# Nanobody mutations against a Streptomyces acyl carrier protein

Target, an acyl carrier protein from Streptomyces: MHDEIRAFVSTALEAMTGEPVTIELTDDMPLGAGGLELESLFLLQLATQLEQEYGIAFPDDLGPLPRYTIGELATHVTAHITEPMEANHS

Starting nanobody, numbered sequentially along its chain: QVQLQESGGGLVQTGGSLRLSCKASGRGFSRLIIAWSRQAPGKQREFVASIIIAFGETYYSGSVKGRFTVSRDNAKETVYLQMNDLKPEDSAVYYCAATDVTNLDGGRIRYNYWGRGTQVTVSS

Folding the sequences together gives this model.
Amino acid sequence: MHDEIRAFVSTALEAMTGEPVTIELTDDMPLGAGGLELESLFLLQLATQLEQEYGIAFPDDLGPLPRYTIGELATHVTAHITEPMEANHS
Amino acid sequence: QVQLQESGGGLVQTGGSLRLSCKASGRGFSRLIIAWSRQAPGKQREFVASIIIAFGETYYSGSVKGRFTVSRDNAKETVYLQMNDLKPEDSAVYYCAATDVTNLDGGRIRYNYWGRGTQVTVSS
Repeated sequence: MHDEIRAFVSTALEAMTGEPVTIELTDDMPLGAGGLELESLFLLQLATQLEQEYGIAFPDDLGPLPRYTIGELATHVTAHITEPMEANHS
Repeated sequence: QVQLQESGGGLVQTGGSLRLSCKASGRGFSRLIIAWSRQAPGKQREFVASIIIAFGETYYSGSVKGRFTVSRDNAKETVYLQMNDLKPEDSAVYYCAATDVTNLDGGRIRYNYWGRGTQVTVSS
């Protein structure tokens, strides 16, 4: 699950930016300043894609998101999937 | 579906202030990008300011930067445009517009939802 989510994130970032994303090189980098330097528009798009793919919800305020690494994002998504998704979506 | 309703327009003297409101109804307020634009008679509609709601991040045209401020109230699902040091050139119908991330293509923003506008008139 965690590795699957990291692969999803790296694929999404590659599609958004047009640049290859190598997990081994970027997993510890923040998504925003000091790391991948992703703008708020891309971060909004990434959060929405994760919500759609995994049936999770981020908080309304995404201000903390630029500080996440890909690994931390995967951990966050994994923790929120553990709720009964089938009962909420059927 | 998002519906937008502007309010707060009126008549004000040069140097005065007004605050416009844009009430967004529907779902997904926190994922919207909301912009203010304006149109004076016989002129093209022009960008004024915008906000990415999820981040509170704001952007301004050069003609209003330093005088206008965009803010949000997530609980009321409302965006504000505080207009200070108003000039006759600011007279226009002000519109709010919104889009969600599903209409972003390579960072290009296309606004799908529009309010009916509110008139701002700045007298000499």

All structures and binding effects here come from computation rather than experiment.

## CDR1 and CDR2 contacts

The first step mutates the nanobody from S to T at position 30, A to V at 54 and G to R at 107. S30 hydrogen-bonds to target D60, A54 packs and pairs backbones with target L62, and G107 grazes target L41. The modelled interface deteriorates sharply, leaving no reliable pose. Branching at 54 may crowd the backbone pairing, though any of the mutations could be responsible.

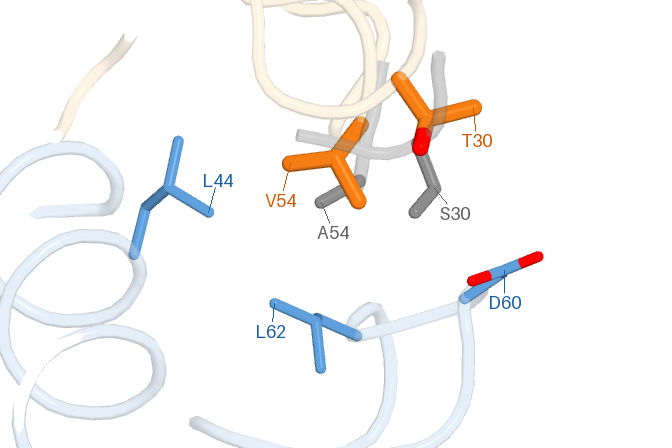
A to V at 54 and S to T at 30 near target D60 and L62, with old side chains gray, new ones orange and target residues blue. Dashes in these pictures mark polar contacts in a single prediction; only those that persist from model to model count as bonds in the text.

The next step changes F to L at position 55 and L to N at 104. F55 lies against target S40, L43, L44, L62 and P66, and L104 against target L41. The variant is a far poorer predicted binder and cannot be placed with confidence. Both mutations plausibly give up hydrophobic contact.

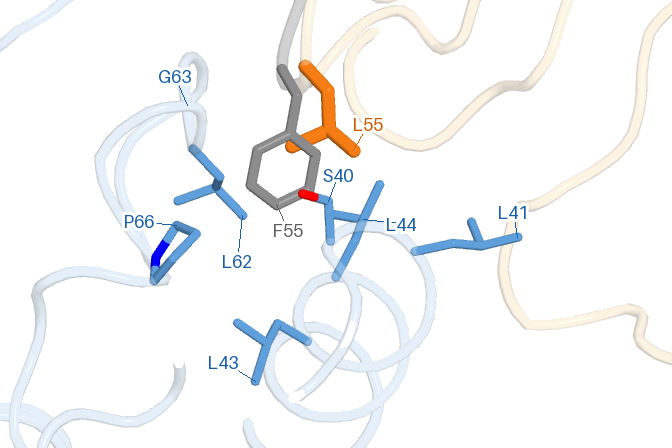
F to L at 55 with target L43, L44, L62 and P66.

I to V at position 33, F to W at 55 and L to F at 104 follow. I33 brushes target L41 and L44, beside the patches that F55 and L104 cover. The combination is computed to be strongly unfavorable, with no dependable pose. The larger rings may fit poorly despite being hydrophobic.

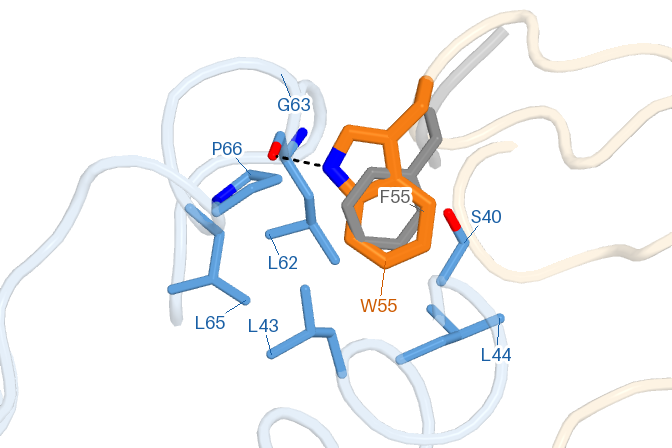
F to W at 55 with target L43, L44, L62 and P66.

F to Y at position 55 adds a hydroxyl to the ring contacting the target's leucines, while G to Y at 107 adds bulk near target L41. The pair is predicted to impair binding, and the pose is uncertain. Burying a hydroxyl could be costly, as could replacing the flexible glycine.

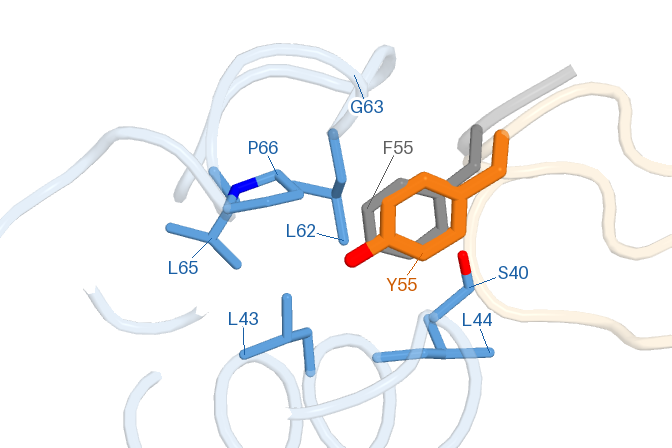
F to Y at 55 with target L43, L44, L62 and P66.

I to N at position 33 and I to V at 52 alter residues that lightly touch target L41 and L44, with I52 also near target S40. The modelled interface deteriorates greatly and no clear pose emerges. Such light contacts hardly explain this; the isoleucines may also support the nanobody's loops.

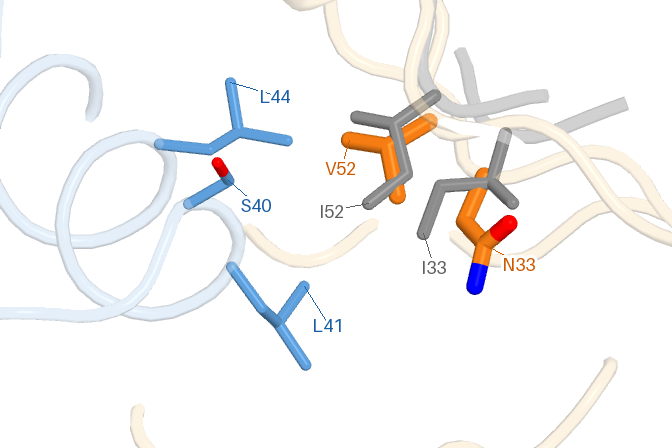
I to V at 52 and I to N at 33 with target S40, L41 and L44.

S to G at position 30 and F to G at 55 remove the side chains contacting target D60 and the leucine patch, respectively. Predicted binding is much poorer, without a settled pose. Losing the ring probably leaves a large nonpolar surface uncovered.

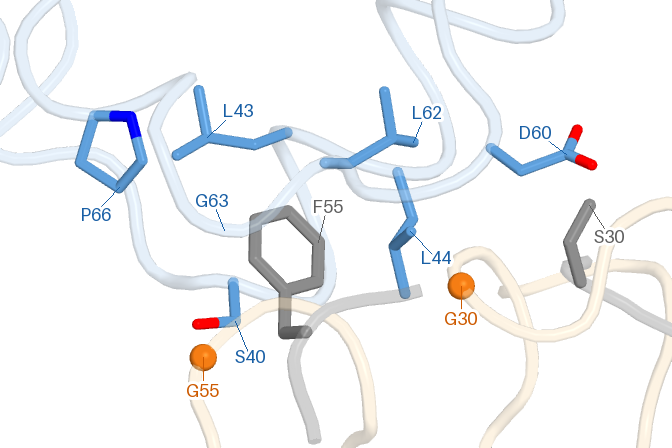
F to G at 55 and S to G at 30 with target L43, L44, D60 and L62.

The next step takes A to G at position 54, against target L62, and L to I at 104, against target L41. Predicted binding is essentially unchanged, and the starting sequence remains the working design. G54 keeps the backbone hydrogen bond but loses its packing, and nanobody R31 loses its bond to the target D60 backbone. I104 now meets target Q45 while nanobody I109 covers L41, which may offset those losses.

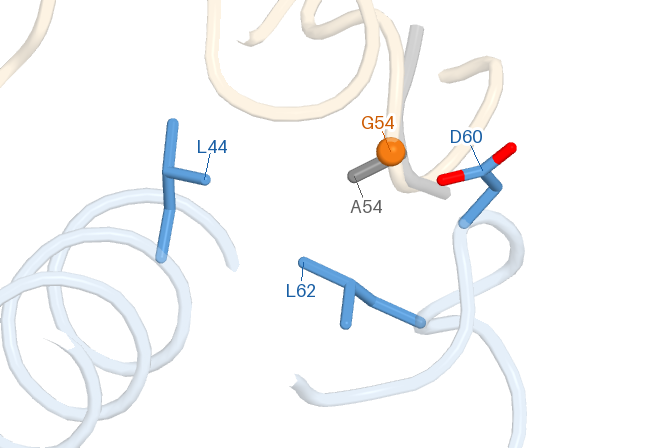
A to G at 54 with target L44, D60 and L62.

S to K at position 30 and A to Y at 54 put long side chains where small ones meet target D60 and L62. This is computed to be highly unfavorable, and no trustworthy pose results. Lysine could complement D60, but there may be too little room for it or the tyrosine.

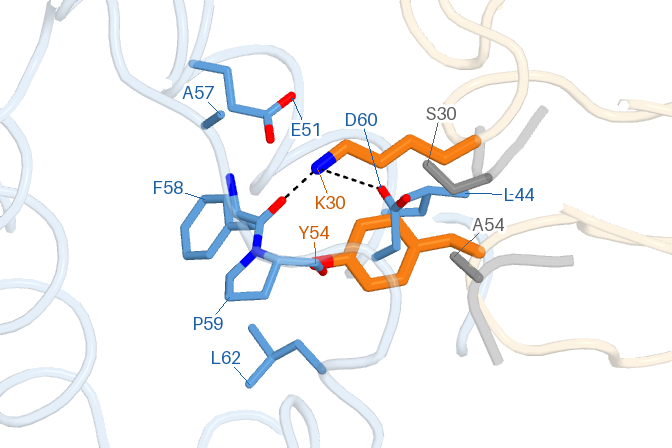
A to Y at 54 and S to K at 30 with target E51, D60 and L62.

R to T at position 31 comes with I to L at 52 and G to N at 107. R31 forms a salt bridge with target E51, hydrogen-bonds to the backbone of target F58, P59 and D60, and rests on L62; the other two barely reach the target. The variant is a much poorer predicted binder with an unresolved pose. Threonine, short and uncharged, probably cannot sustain the arginine's network.

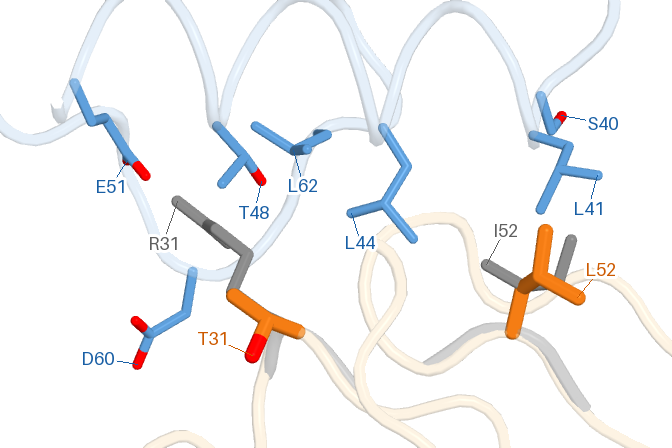
R to T at 31 and I to L at 52, overlaid on the working design's pose, with target L41, E51, D60 and L62.

A to R at position 54 and F to I at 55 change neighbors that both touch target L62. The modelled interface deteriorates severely, giving no credible pose. Arginine may obstruct the backbone pairing, and isoleucine lacks the ring's broad face.

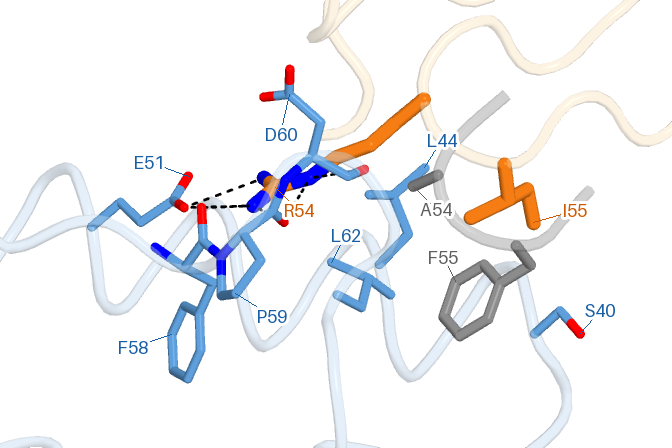
A to R at 54 and F to I at 55 with target S40, L44, D60 and L62.

## CDR3 and the CDR1 edge

S to A at position 30 removes the hydroxyl bonded to target D60, and L to V at 104 shortens the side chain on target L41. The pair is predicted to improve binding and enters the working design. A30 still packs against D60, V104 only skims target Q45, and nanobody I52 now rests on L41. The serine's hydrogen bond appears dispensable, and the smaller residues may allow closer seating.

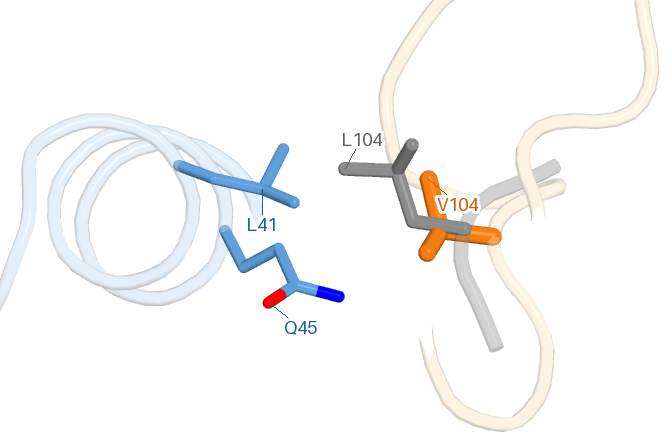
L to V at 104 with target L41 and Q45.

G to R at position 28, which has no stable target contact, accompanies V to A at 101, which packs against target L44 and Q45. The modelled interface improves, and both mutations carry forward. R28 forms salt bridges with target E51 and D60 and hydrogen-bonds to the F58 backbone. A101 keeps its packing and adds a backbone hydrogen bond to Q45, while nanobody V104 reaches target L41. Charge complementarity and a closer CDR3 could both contribute.

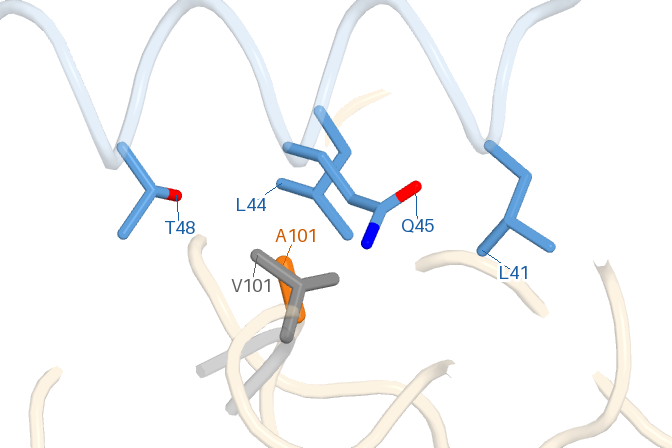
V to A at 101 with target L41, L44, Q45 and T48.

R to G at position 28 and V to L at 104 restore starting residues, replacing the arginine on target E51 and D60 and the valine on target L41 and Q45. The reversal is computed to be unfavorable and is dropped. G28 has no lasting contact. L104 keeps the packing, but the backbones at 101 and 104 no longer bond to Q45. Nanobody R31 gains contact with target L44 as I52 leaves target S40. The lost polar interactions probably explain the decline.

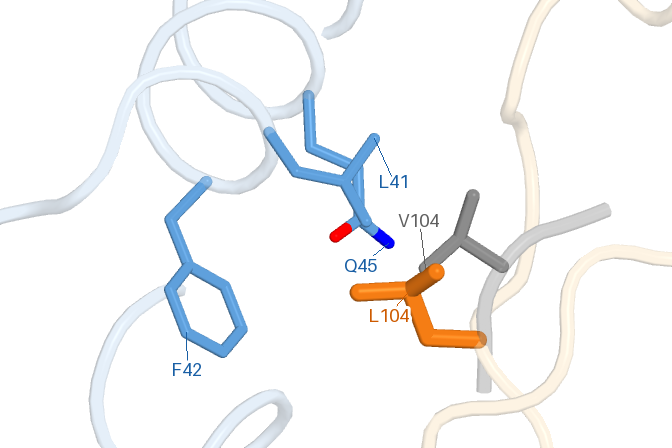
V to L at 104 with target L41, F42 and Q45.

The next step changes D to T at position 100, V to I at 104 and I to P at 109. D100 has no steady target contact, V104 packs on target L41 and Q45 and bonds to Q45 through its backbone, and I109 touches L41. This better predicted binder becomes the working design. T100 remains out of contact, I104 and P109 keep the packing without that bond, and nanobody I33 settles on L41. Proline may stiffen the loop, and removing a negative charge may suit this acidic target.

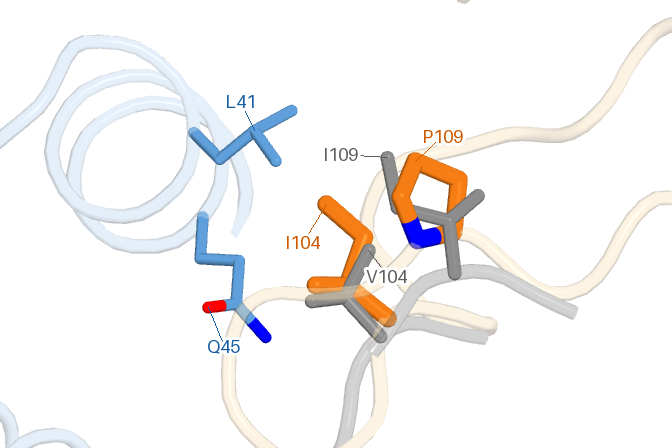
V to I at 104 and I to P at 109 with target L41 and Q45.

## The target surface around S40 and L41

I to N at position 52 replaces a residue packed on target S40 and L41, and G to L at 107 enlarges one that grazes L41. The mutations are predicted to impair binding and are not kept. L107 gains packing on L41, but N52 makes only faint contact and nanobody A101 loses its bond to target Q45. The new packing apparently fails to compensate.

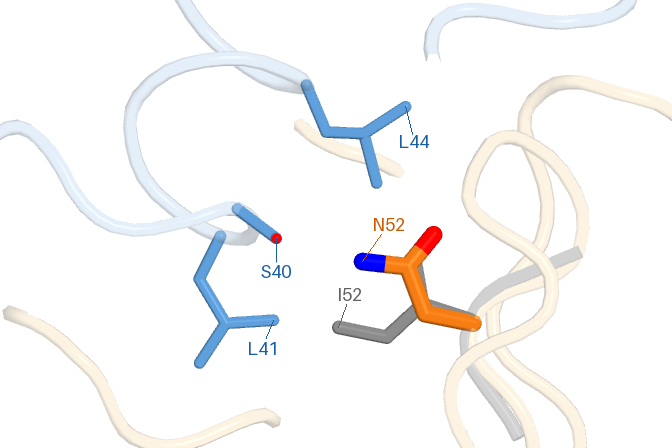
I to N at 52 with target S40, L41 and L44.

F to Q at position 55 is paired with G to R at 107. F55 spans target S40, L43, L44, L62, G63 and P66, while G107 sits near target L41. The modelled interface deteriorates substantially, so the working design stands. Q55 hydrogen-bonds to the S40 backbone but packs only on S40 and L62. R107 touches target F42, and nanobody A101 loses its bond to Q45. A polar bond seems a poor exchange for broad hydrophobic coverage.

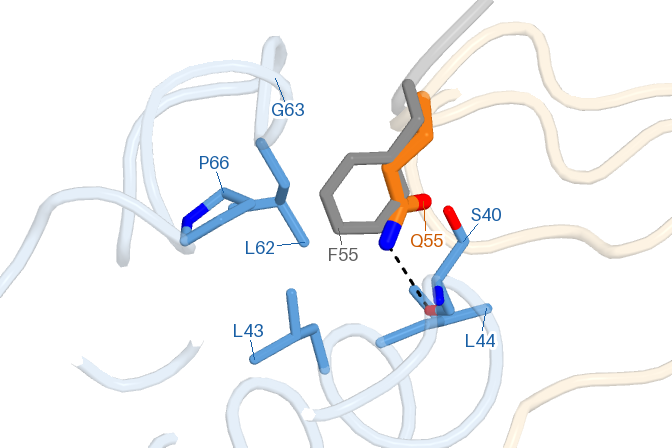
F to Q at 55 with target S40, L43, L44, L62 and P66.

## The complete interface

The best design carries R28, A30, T100, A101, I104 and P109. It is a far better predicted binder than the start, with a moderately confident modelled interface.

Final sequence: QVQLQESGGGLVQTGGSLRLSCKASGRRFARLIIAWSRQAPGKQREFVASIIIAFGETYYSGSVKGRFTVSRDNAKETVYLQMNDLKPEDSAVYYCAATTATNIDGGRPRYNYWGRGTQVTVSS

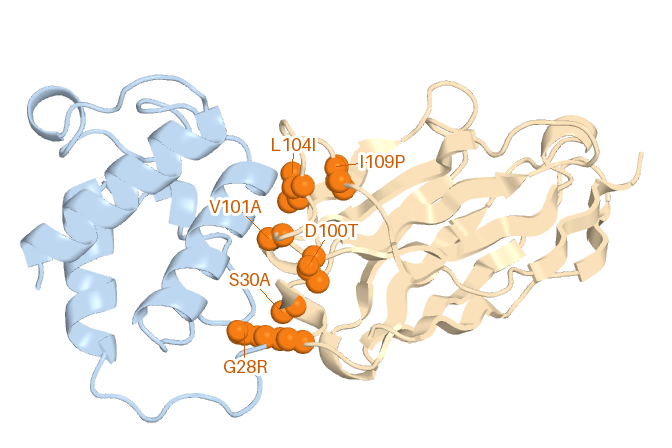
The final complex, with the target pale blue, the nanobody pale orange and side chains that differ from the start as orange spheres.

The predictions favor phenylalanine at nanobody position 55, covering target L43, L44, L62 and P66, beside a small residue at 54 that pairs backbones with L62. They favor arginines at 28 and 31 for target E51, D60 and the nearby backbone, with alanine at 30. Target L41, L44 and Q45 are best matched by nonpolar nanobody residues: isoleucine at 33, 52 and 104, alanine at 101 and proline at 109. Nanobody E57 retains a hydrogen bond to target S40.

The models argue against replacing F55 or G107, enlarging position 54, and placing polar residues at 33, 52 or 104. Because every step combines mutations, these preferences for single positions remain inferences.